The target was a PhoU domain-containing protein from an unclassified Methylobacterium, possibly a single domain of a longer chain. The site was a largely helical surface where acidic side chains lay beside nonpolar ones, and the binder was a nanobody, numbered here sequentially along its chain. All structures and binding outcomes were computed predictions, and none was measured experimentally.

Target sequence: MRDLSPEDAQAVDRLAFHLLREAYCDLAGVMMRANAEAARTVLGTIEQRLTDTLGRFHSETAEGAASTAIVIAVGDRIGDVMDEAQNRTGAGASALRRAADPRS

Starting nanobody, the initial lead: EVQLVESGGGLVQPGGSLRLSCAASGSIRIINVMAWYRQAPGKGRELVAGIRSSGKTKYADSVKGRFTISRDNAKNTLYLQMNSLRPEDTAVYYCAFLYGLSFSSEINVYWGQGTLVTVSS

Co-folded model of the target and the binder:
Amino acid sequence: MRDLSPEDAQAVDRLAFHLLREAYCDLAGVMMRANAEAARTVLGTIEQRLTDTLGRFHSETAEGAASTAIVIAVGDRIGDVMDEAQNRTGAGASALRRAADPRS
Amino acid sequence: EVQLVESGGGLVQPGGSLRLSCAASGSIRIINVMAWYRQAPGKGRELVAGIRSSGKTKYADSVKGRFTISRDNAKNTLYLQMNSLRPEDTAVYYCAFLYGLSFSSEINVYWGQGTLVTVSS
């Protein structure tokens, strides 16, 4: 069963991505419950590494609208996972804003 | 390094409209999030709206239906159209550039100096 149809191969990729997204969100939740400050640092570092990797992938591949469109679309899908993980932990919108507050 | 310059703030009566602009310059990567935050006196800074390079948007519940975020990727310029303004919208509005993938990125956030919006009769 190594030769899947194109439709079946796409379904495999979709399901695998979904399961990894759920695992990532579960792990983020476990880390936040254990130590919220350390978890935020680790999750932020992971996001930074992924952002840098997509930037390097874009600059190292053939130029053109198709390459840019692929990198942007991949970034969107990964960004949705990152936002979902933060929504489940309650860490998202308030943590960075409070730490970066420039007010008196 | 990214530099951000906001404009368009001012004094407006309740029910009025304003359009904020933010010009970004410097080392701008294609994967980014731009956003508007605001900070009322005595309160913390809060997300108003964000927009990814793809054009996907996110809004705070308090501004949905009244505010519209948009961006011009060719000019690296961010906009916020604010309609049906209320006194509680009074705040300093900050442009933010988030070097990351999510609307809630916690690292490498660049801020403008802010533009004051006052809604008062």
């Amino acid at each position: 069963m190594r030769d899947l149809s194109p439709e079946d191969a796409q379904a495999v990729d979709r399901l695998a991505f979904h399961l990894l997204r759920e695992a990532y969100c579960d792990l983020a939740g476990v880390m936040m419950r254990a130590n919220a400050e350390a978890a935020r640092t680790v999750l932020g570092t992971i996001e930074q590494r992924l952002t840098d990797t997509l930037g390097r992938f874009h600059s190292e591949t053939a130029e053109g609208a198709a390459s840019t469109a692929i990198v942007i679309a991949v970034g969107d899908r990964i960004g949705d996972v990152m936002d979902e993980a933060q929504n489940r932990t309650g860490a998202g919108a308030s943590a960075l804003r409070r730490a970066a507050d420039p007010r008196s | 390094e990214v530099q951000l310059v906001e404009s368009g703030g001012g004094l407006v009566q309740p029910g009025g409209s304003l359009r904020l602009s933010c010009a970004a310059s410097g080392s701008i990567r294609i994967i980014n999030v731009m956003a508007w935050y605001r900070q009322a006196p005595g309160k913390g800074r809060e997300l108003v709206a964000g927009i990814r390079s793809s054009g996907k948007t996110k809004y705070a519940d308090s501004v949905k239906g009244r505010f519209t975020i948009s961006r011009d990727n060719a000019k690296n310029t961010l906009y916020l159209q604010m309609n049906s303004l209320r006194p509680e919208d009074t705040a300093v509005y900050y442009c933010a550039f988030l070097y990351g993938l999510s609307f809630s990125s916690e690292i490498n956030v660049y801020w403008g100096q802010g533009t004051l919006v006052t809604v008062s009769s």

The variant p.Ile30Asp/p.Leu101Pro/p.Ser102Arg/p.Ile107Val was strongly disfavored by the calculation and could not be placed reliably. In the current lead, CDR3 residue Leu101 lay against the target's Leu50, Thr51, Gly75 and Ile78, and both it and Ser102 made backbone hydrogen bonds to target Glu47. Proline lacks a backbone NH, and Asp30 put a charge where CDR1 had met target His58 and Val71. Either could have contributed.

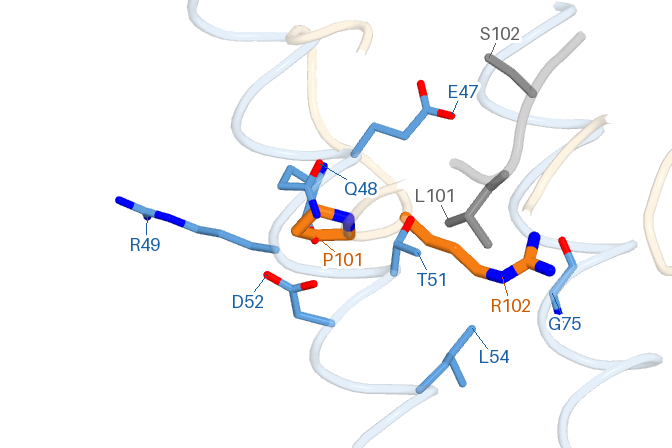
Mutations p.Leu101Pro/p.Ser102Arg laid onto the earlier pose near target Glu47 and Thr51, with old side chains gray, new ones orange and target residues blue. In every panel, a dashed line is a polar contact in that particular model; the text follows the consensus of the predictions, so the two can differ.

The pair p.Arg52Ser/p.Asn108Pro was predicted to weaken binding. Arg52, in CDR2, had formed salt bridges with the target's Asp76, Asp80 and Asp83. Serine kept no stable contact, and the pose shifted. CDR3 position 108 only grazed target Gln48 before and after, so the lost charge seemed the likelier cause.

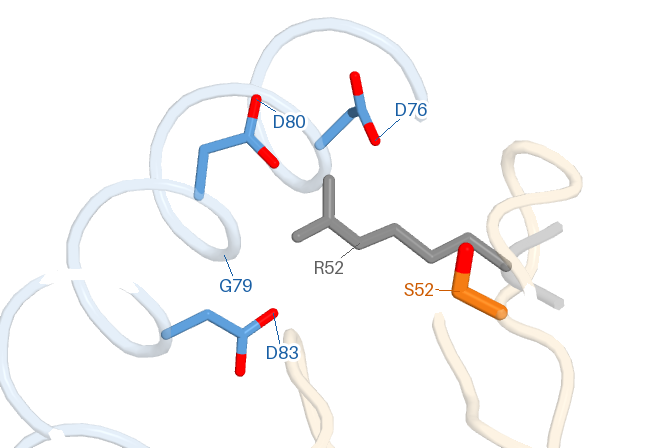
Mutation p.Arg52Ser beside target Asp76, Asp80 and Asp83.

On its own, p.Arg52His was predicted to be harmful. Histidine, shorter and mostly neutral, rested against target Asp76 without forming salt bridges. Binder Lys56 gained a bridge to that aspartate, but this apparently did not replace a positive charge at 52.

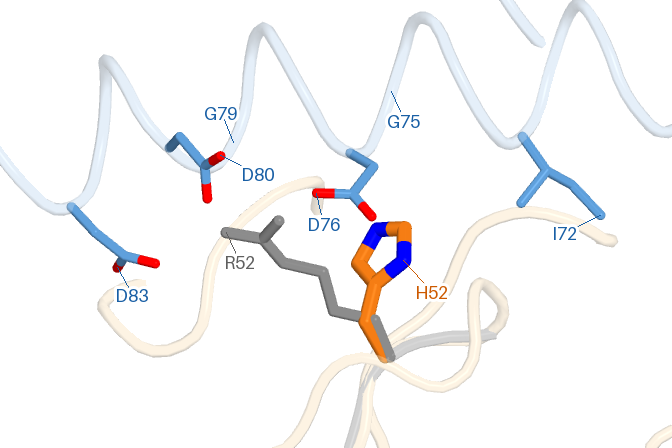
Mutation p.Arg52His beside target Asp76, Gly79 and Asp80.

The calculation heavily disfavored p.Arg29Gly/p.Arg52Tyr/p.Ser102Gly/p.Ser104Asp, which had no dependable pose. The mutations removed the CDR1 arginine that paired with target Asp52, the CDR2 arginine facing the aspartate cluster, and the Ser102 hydroxyl that bonded to target Glu47. They also added negative charge near an acidic surface. These effects could not be separated.

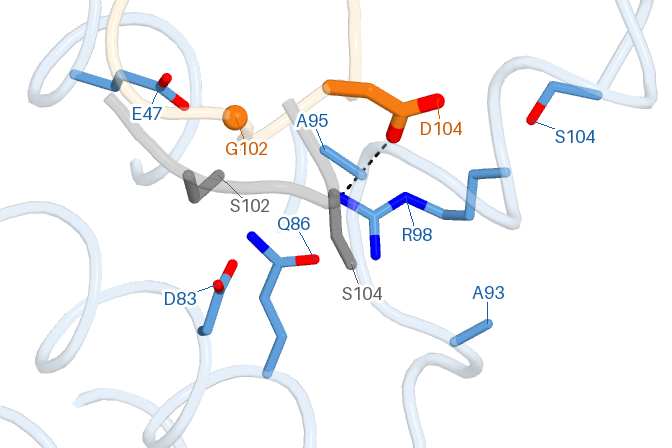
Mutations p.Ser102Gly/p.Ser104Asp near target Glu47, Asp83 and Gln86.

Rewriting the CDR3 tip with p.Gly100Gln/p.Leu101Lys/p.Ser102Val/p.Phe103Asn was predicted to weaken binding greatly. The loop had gripped the target's Glu47 and, through Phe103, its Asp83, but the variant's placement was too uncertain to read contacts. A lysine in leucine's largely nonpolar seat and the loss of the serine hydroxyl were plausible liabilities.

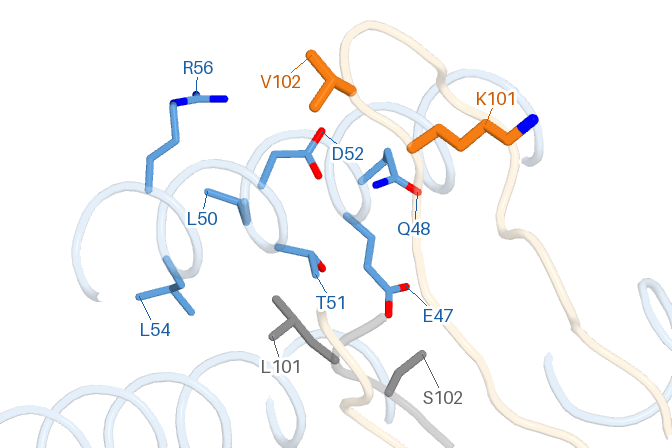
Mutations p.Leu101Lys/p.Ser102Val laid onto the earlier pose near target Glu47, Leu50 and Thr51.

The CDR3 mutation p.Ser105Gly was predicted to be harmless, with no clear benefit. Serine had only brushed the target's Glu47 and Leu96, and glycine still brushed Glu47. The small side chain seemed to contribute little, and the current lead was kept.

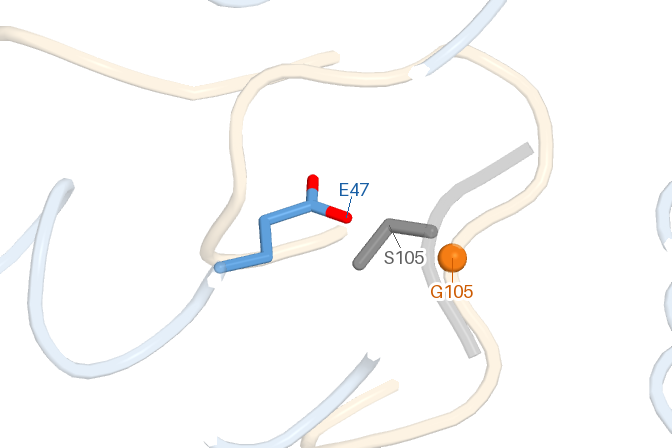
Mutation p.Ser105Gly beside target Glu47.

The mutation p.Arg52Lys was favored by the calculation and became the current lead. Lysine kept the salt bridge to target Asp83 but gave up arginine's contacts with Asp76, Gly79 and Asp80. Unlike serine or histidine, it preserved a full positive charge at the acidic patch. The contacts did not explain why it surpassed arginine.

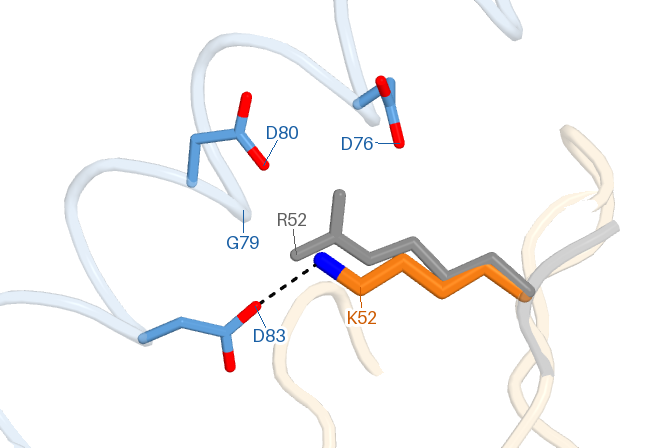
Mutation p.Arg52Lys facing target Asp76, Asp80 and Asp83.

Together, p.Lys56Leu/p.Ser102Arg were predicted to be harmful. Leucine lost CDR2's salt bridge from position 56 to target Asp80. Arg102 formed bridges to the target's Glu47 and Asp83, but the pose moved, and neighboring Leu101 lost its backbone bond to Glu47 and its contact with Gly75. The new charge pairs may have cost the loop its fit.

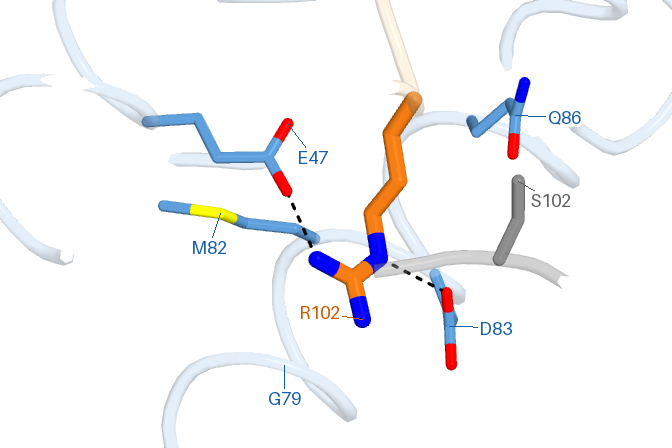
Mutation p.Ser102Arg among target Glu47, Met82, Asp83 and Gln86, with the old binder laid onto the new pose.

A large loss of binding was predicted for p.Lys56Arg/p.Gly100Ser/p.Leu101Thr/p.Ser102Tyr. Arg56 retained the bridge to target Asp80, and position 100 remained marginal. In a shifted pose, Thr101 touched target Ala95 instead of leucine's partners Gly75, Ile78 and Met82. Tyr102 spread across target Gly79, Met82 and Asp83, while binder Phe103 lost its backbone bond to Asp83, suggesting that the loop had been unseated.

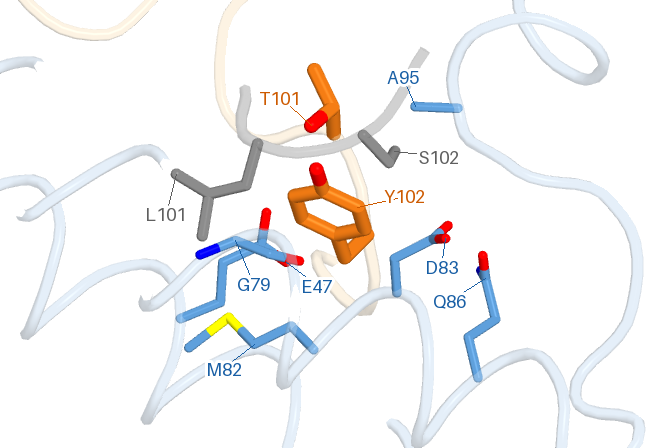
Mutations p.Leu101Thr/p.Ser102Tyr near target Glu47, Met82 and Ala95, with the old binder laid onto the new pose.

The combination p.Ile31Pro/p.Val33Ile/p.Lys52Arg/p.Ser53Arg was disfavored by the calculation. In CDR1, Pro31 gave up isoleucine's contacts with target Val71 and Ile72, and position 33 stayed out of steady contact. In CDR2, Arg53 leaned on target Ile72, and Arg52 bridged to Asp80 and Asp83. The pose shifted, and binder Ile30 left target His58 and Thr68. Reverting to arginine undid an earlier gain, which may account for part of the loss.

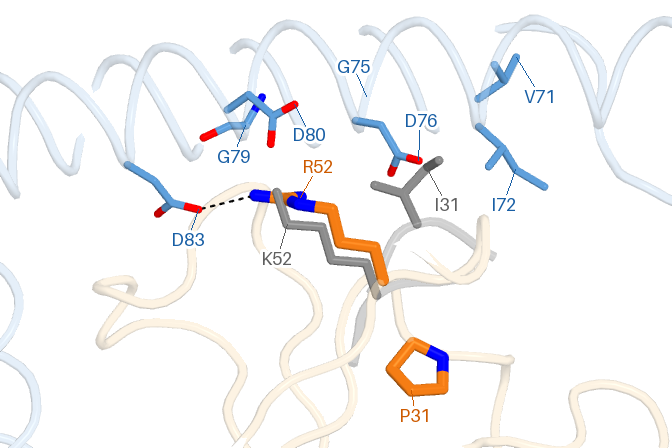
Mutations p.Ile31Pro/p.Lys52Arg near target Val71, Ile72, Asp80 and Asp83.

The variant p.Ile31Pro/p.Leu98Gln was predicted to strengthen binding, and both mutations were carried forward. Pro31 again lost the contacts with target Val71 and Ile72, and CDR3 position 98 had no lasting target contact as either residue. Elsewhere, binder Lys52 gained a bridge to target Asp80, while binder Arg29 lost its bridge to target Asp52. An indirect effect on loop shape was possible, but the contacts offered no clear explanation.

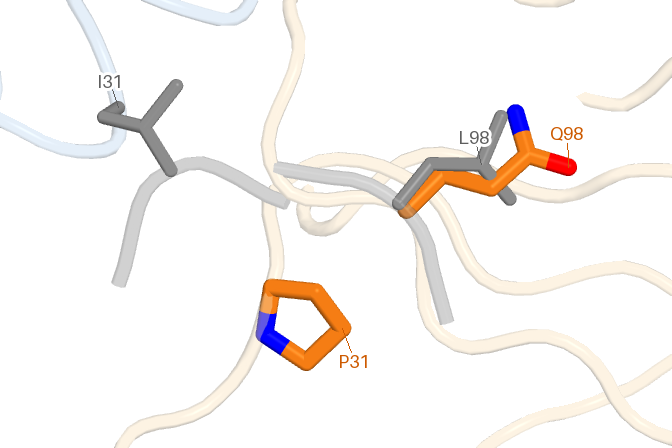
Mutations p.Ile31Pro/p.Leu98Gln with the old binder laid onto the new pose and no target residue close enough to draw.

For p.Ser53His/p.Phe103Tyr/p.Ser105Arg/p.Glu106Val, the prediction was much weaker binding. His53 settled against target Ile72, and Tyr103 kept phenylalanine's contacts with Asp83. Arg105 traded serine's hydrogen bond to target Glu47 for looser contact with Gly44 and Glu47, and Val106 lost the contact with target Ala95. Although unmutated, Leu101 lost its hold on target Glu47 and Met82, so a disturbed CDR3 tip may have been the cost.

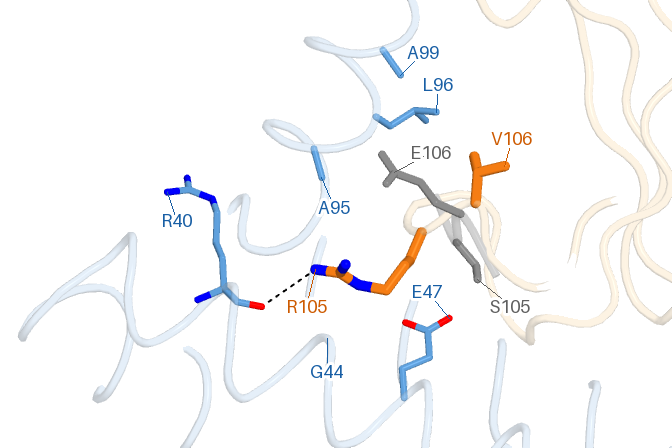
Mutations p.Ser105Arg/p.Glu106Val near target Gly44, Glu47, Ala95 and Leu96.

The double mutation p.Leu101Asp/p.Ser102Lys was predicted to be severely harmful and left the pose unresolved. In the current lead, Leu101 sat among the target's Leu50, Leu54, Ile78 and Met82. Aspartate would be costly to bury there, especially beside target Glu47. Lysine also removed the hydroxyl through which Ser102 had bonded to target Glu47 and Gln86.

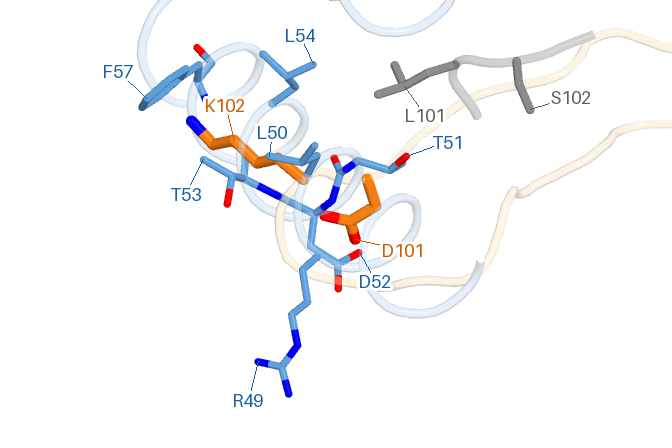
Mutations p.Leu101Asp/p.Ser102Lys laid onto the earlier pose near target Leu50, Thr51 and Leu54.

Tested alone, p.Ser102Tyr was strongly disfavored by the calculation. The ring touched the target's Glu47, Gly79, Met82, Asp83 and Gln86, but serine's backbone and side-chain hydrogen bonds disappeared. Binder Phe103 and Ser104 also lost contact surface with target Asp83 and Gly92, respectively. This position appeared to need a small hydrogen-bonding residue more than a broad surface.

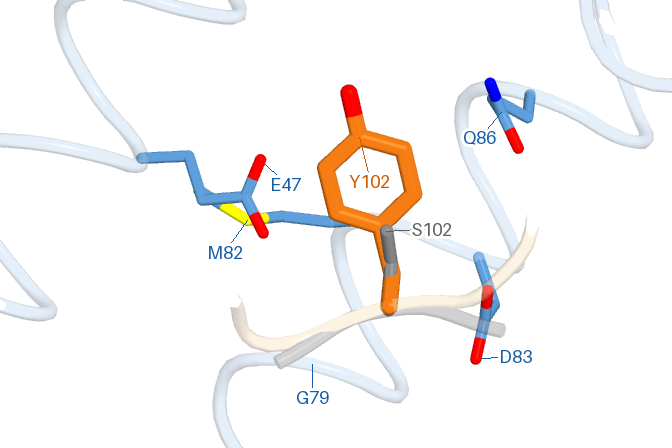
Mutation p.Ser102Tyr among target Glu47, Gly79, Met82, Asp83 and Gln86.

With p.Asn32Leu/p.Leu101His, predicted binding fell sharply, and no trustworthy pose emerged. Asn32, in CDR1, had hydrogen-bonded to target Asp76 and the backbone of Ile72, which a leucine side chain cannot do. His101 brought a polar ring to the nonpolar seat around target Leu50 and Ile78. Either change might have been enough.

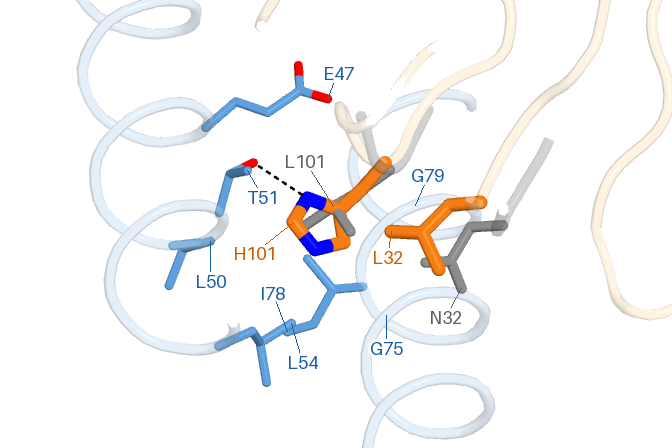
Mutations p.Asn32Leu/p.Leu101His near target Glu47, Leu50, Gly75 and Ile78.

The variant p.Arg29His/p.Val33Ile/p.Ser105Tyr/p.Asn108Tyr was predicted to be helpful and became the current lead. Tyr105 exchanged serine's bond to target Glu47 for contact with Arg40, Leu43 and Gly44 and a hydrogen bond to Gln86. A flat ring can lie close to a helix where glycine leaves room. His29 kept the contact with target His58 and added a hydrogen bond to Thr68, while Ile33 and Tyr108 only skimmed the target. The pose shifted, bringing binder Pro31 against target Val71 and Ile72. Tyr105 and His29 were plausible contributors, though neither was tested alone.

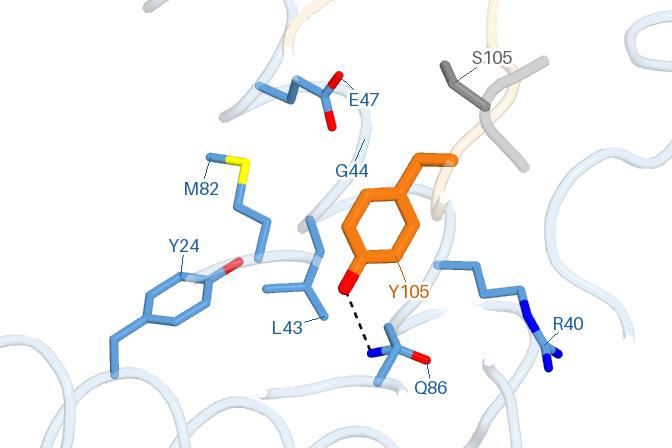
Mutation p.Ser105Tyr among target Arg40, Leu43, Gly44 and Gln86, with the old binder laid onto the new pose.

That variant was the best overall, with a confidently modelled interface and predicted binding far stronger than at the start. It carried p.Arg29His/p.Ile31Pro/p.Val33Ile/p.Arg52Lys/p.Leu98Gln/p.Ser105Tyr/p.Asn108Tyr.

Final sequence: EVQLVESGGGLVQPGGSLRLSCAASGSIHIPNIMAWYRQAPGKGRELVAGIKSSGKTKYADSVKGRFTISRDNAKNTLYLQMNSLRPEDTAVYYCAFQYGLSFSYEIYVYWGQGTLVTVSS

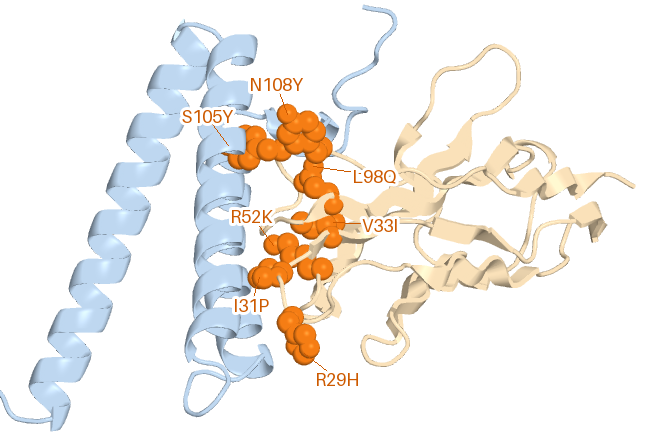
The final complex, with the target pale blue, the binder pale orange and side chains differing from the start shown as orange spheres.

Against this target, the predictions favored a CDR3 tip held by hydrogen bonds to target Glu47 and Asp83, with nonpolar leucine at binder position 101 against target Gly75 and Ile78, and a small serine at 102. They favored positive charge in CDR2 facing target Asp76, Asp80 and Asp83, with lysine preferred at 52 and retained at 56. Evidence from combined mutations also supported Tyr105 over target Gly44, His29 near target His58 and Thr68, and Pro31 beside target Val71 and Ile72.

The predictions argued against neutral residues at binder position 52 and bulk at 102, even when a larger side chain touched more of the target. Every variant that replaced Leu101 was strongly disfavored, although each also carried other mutations.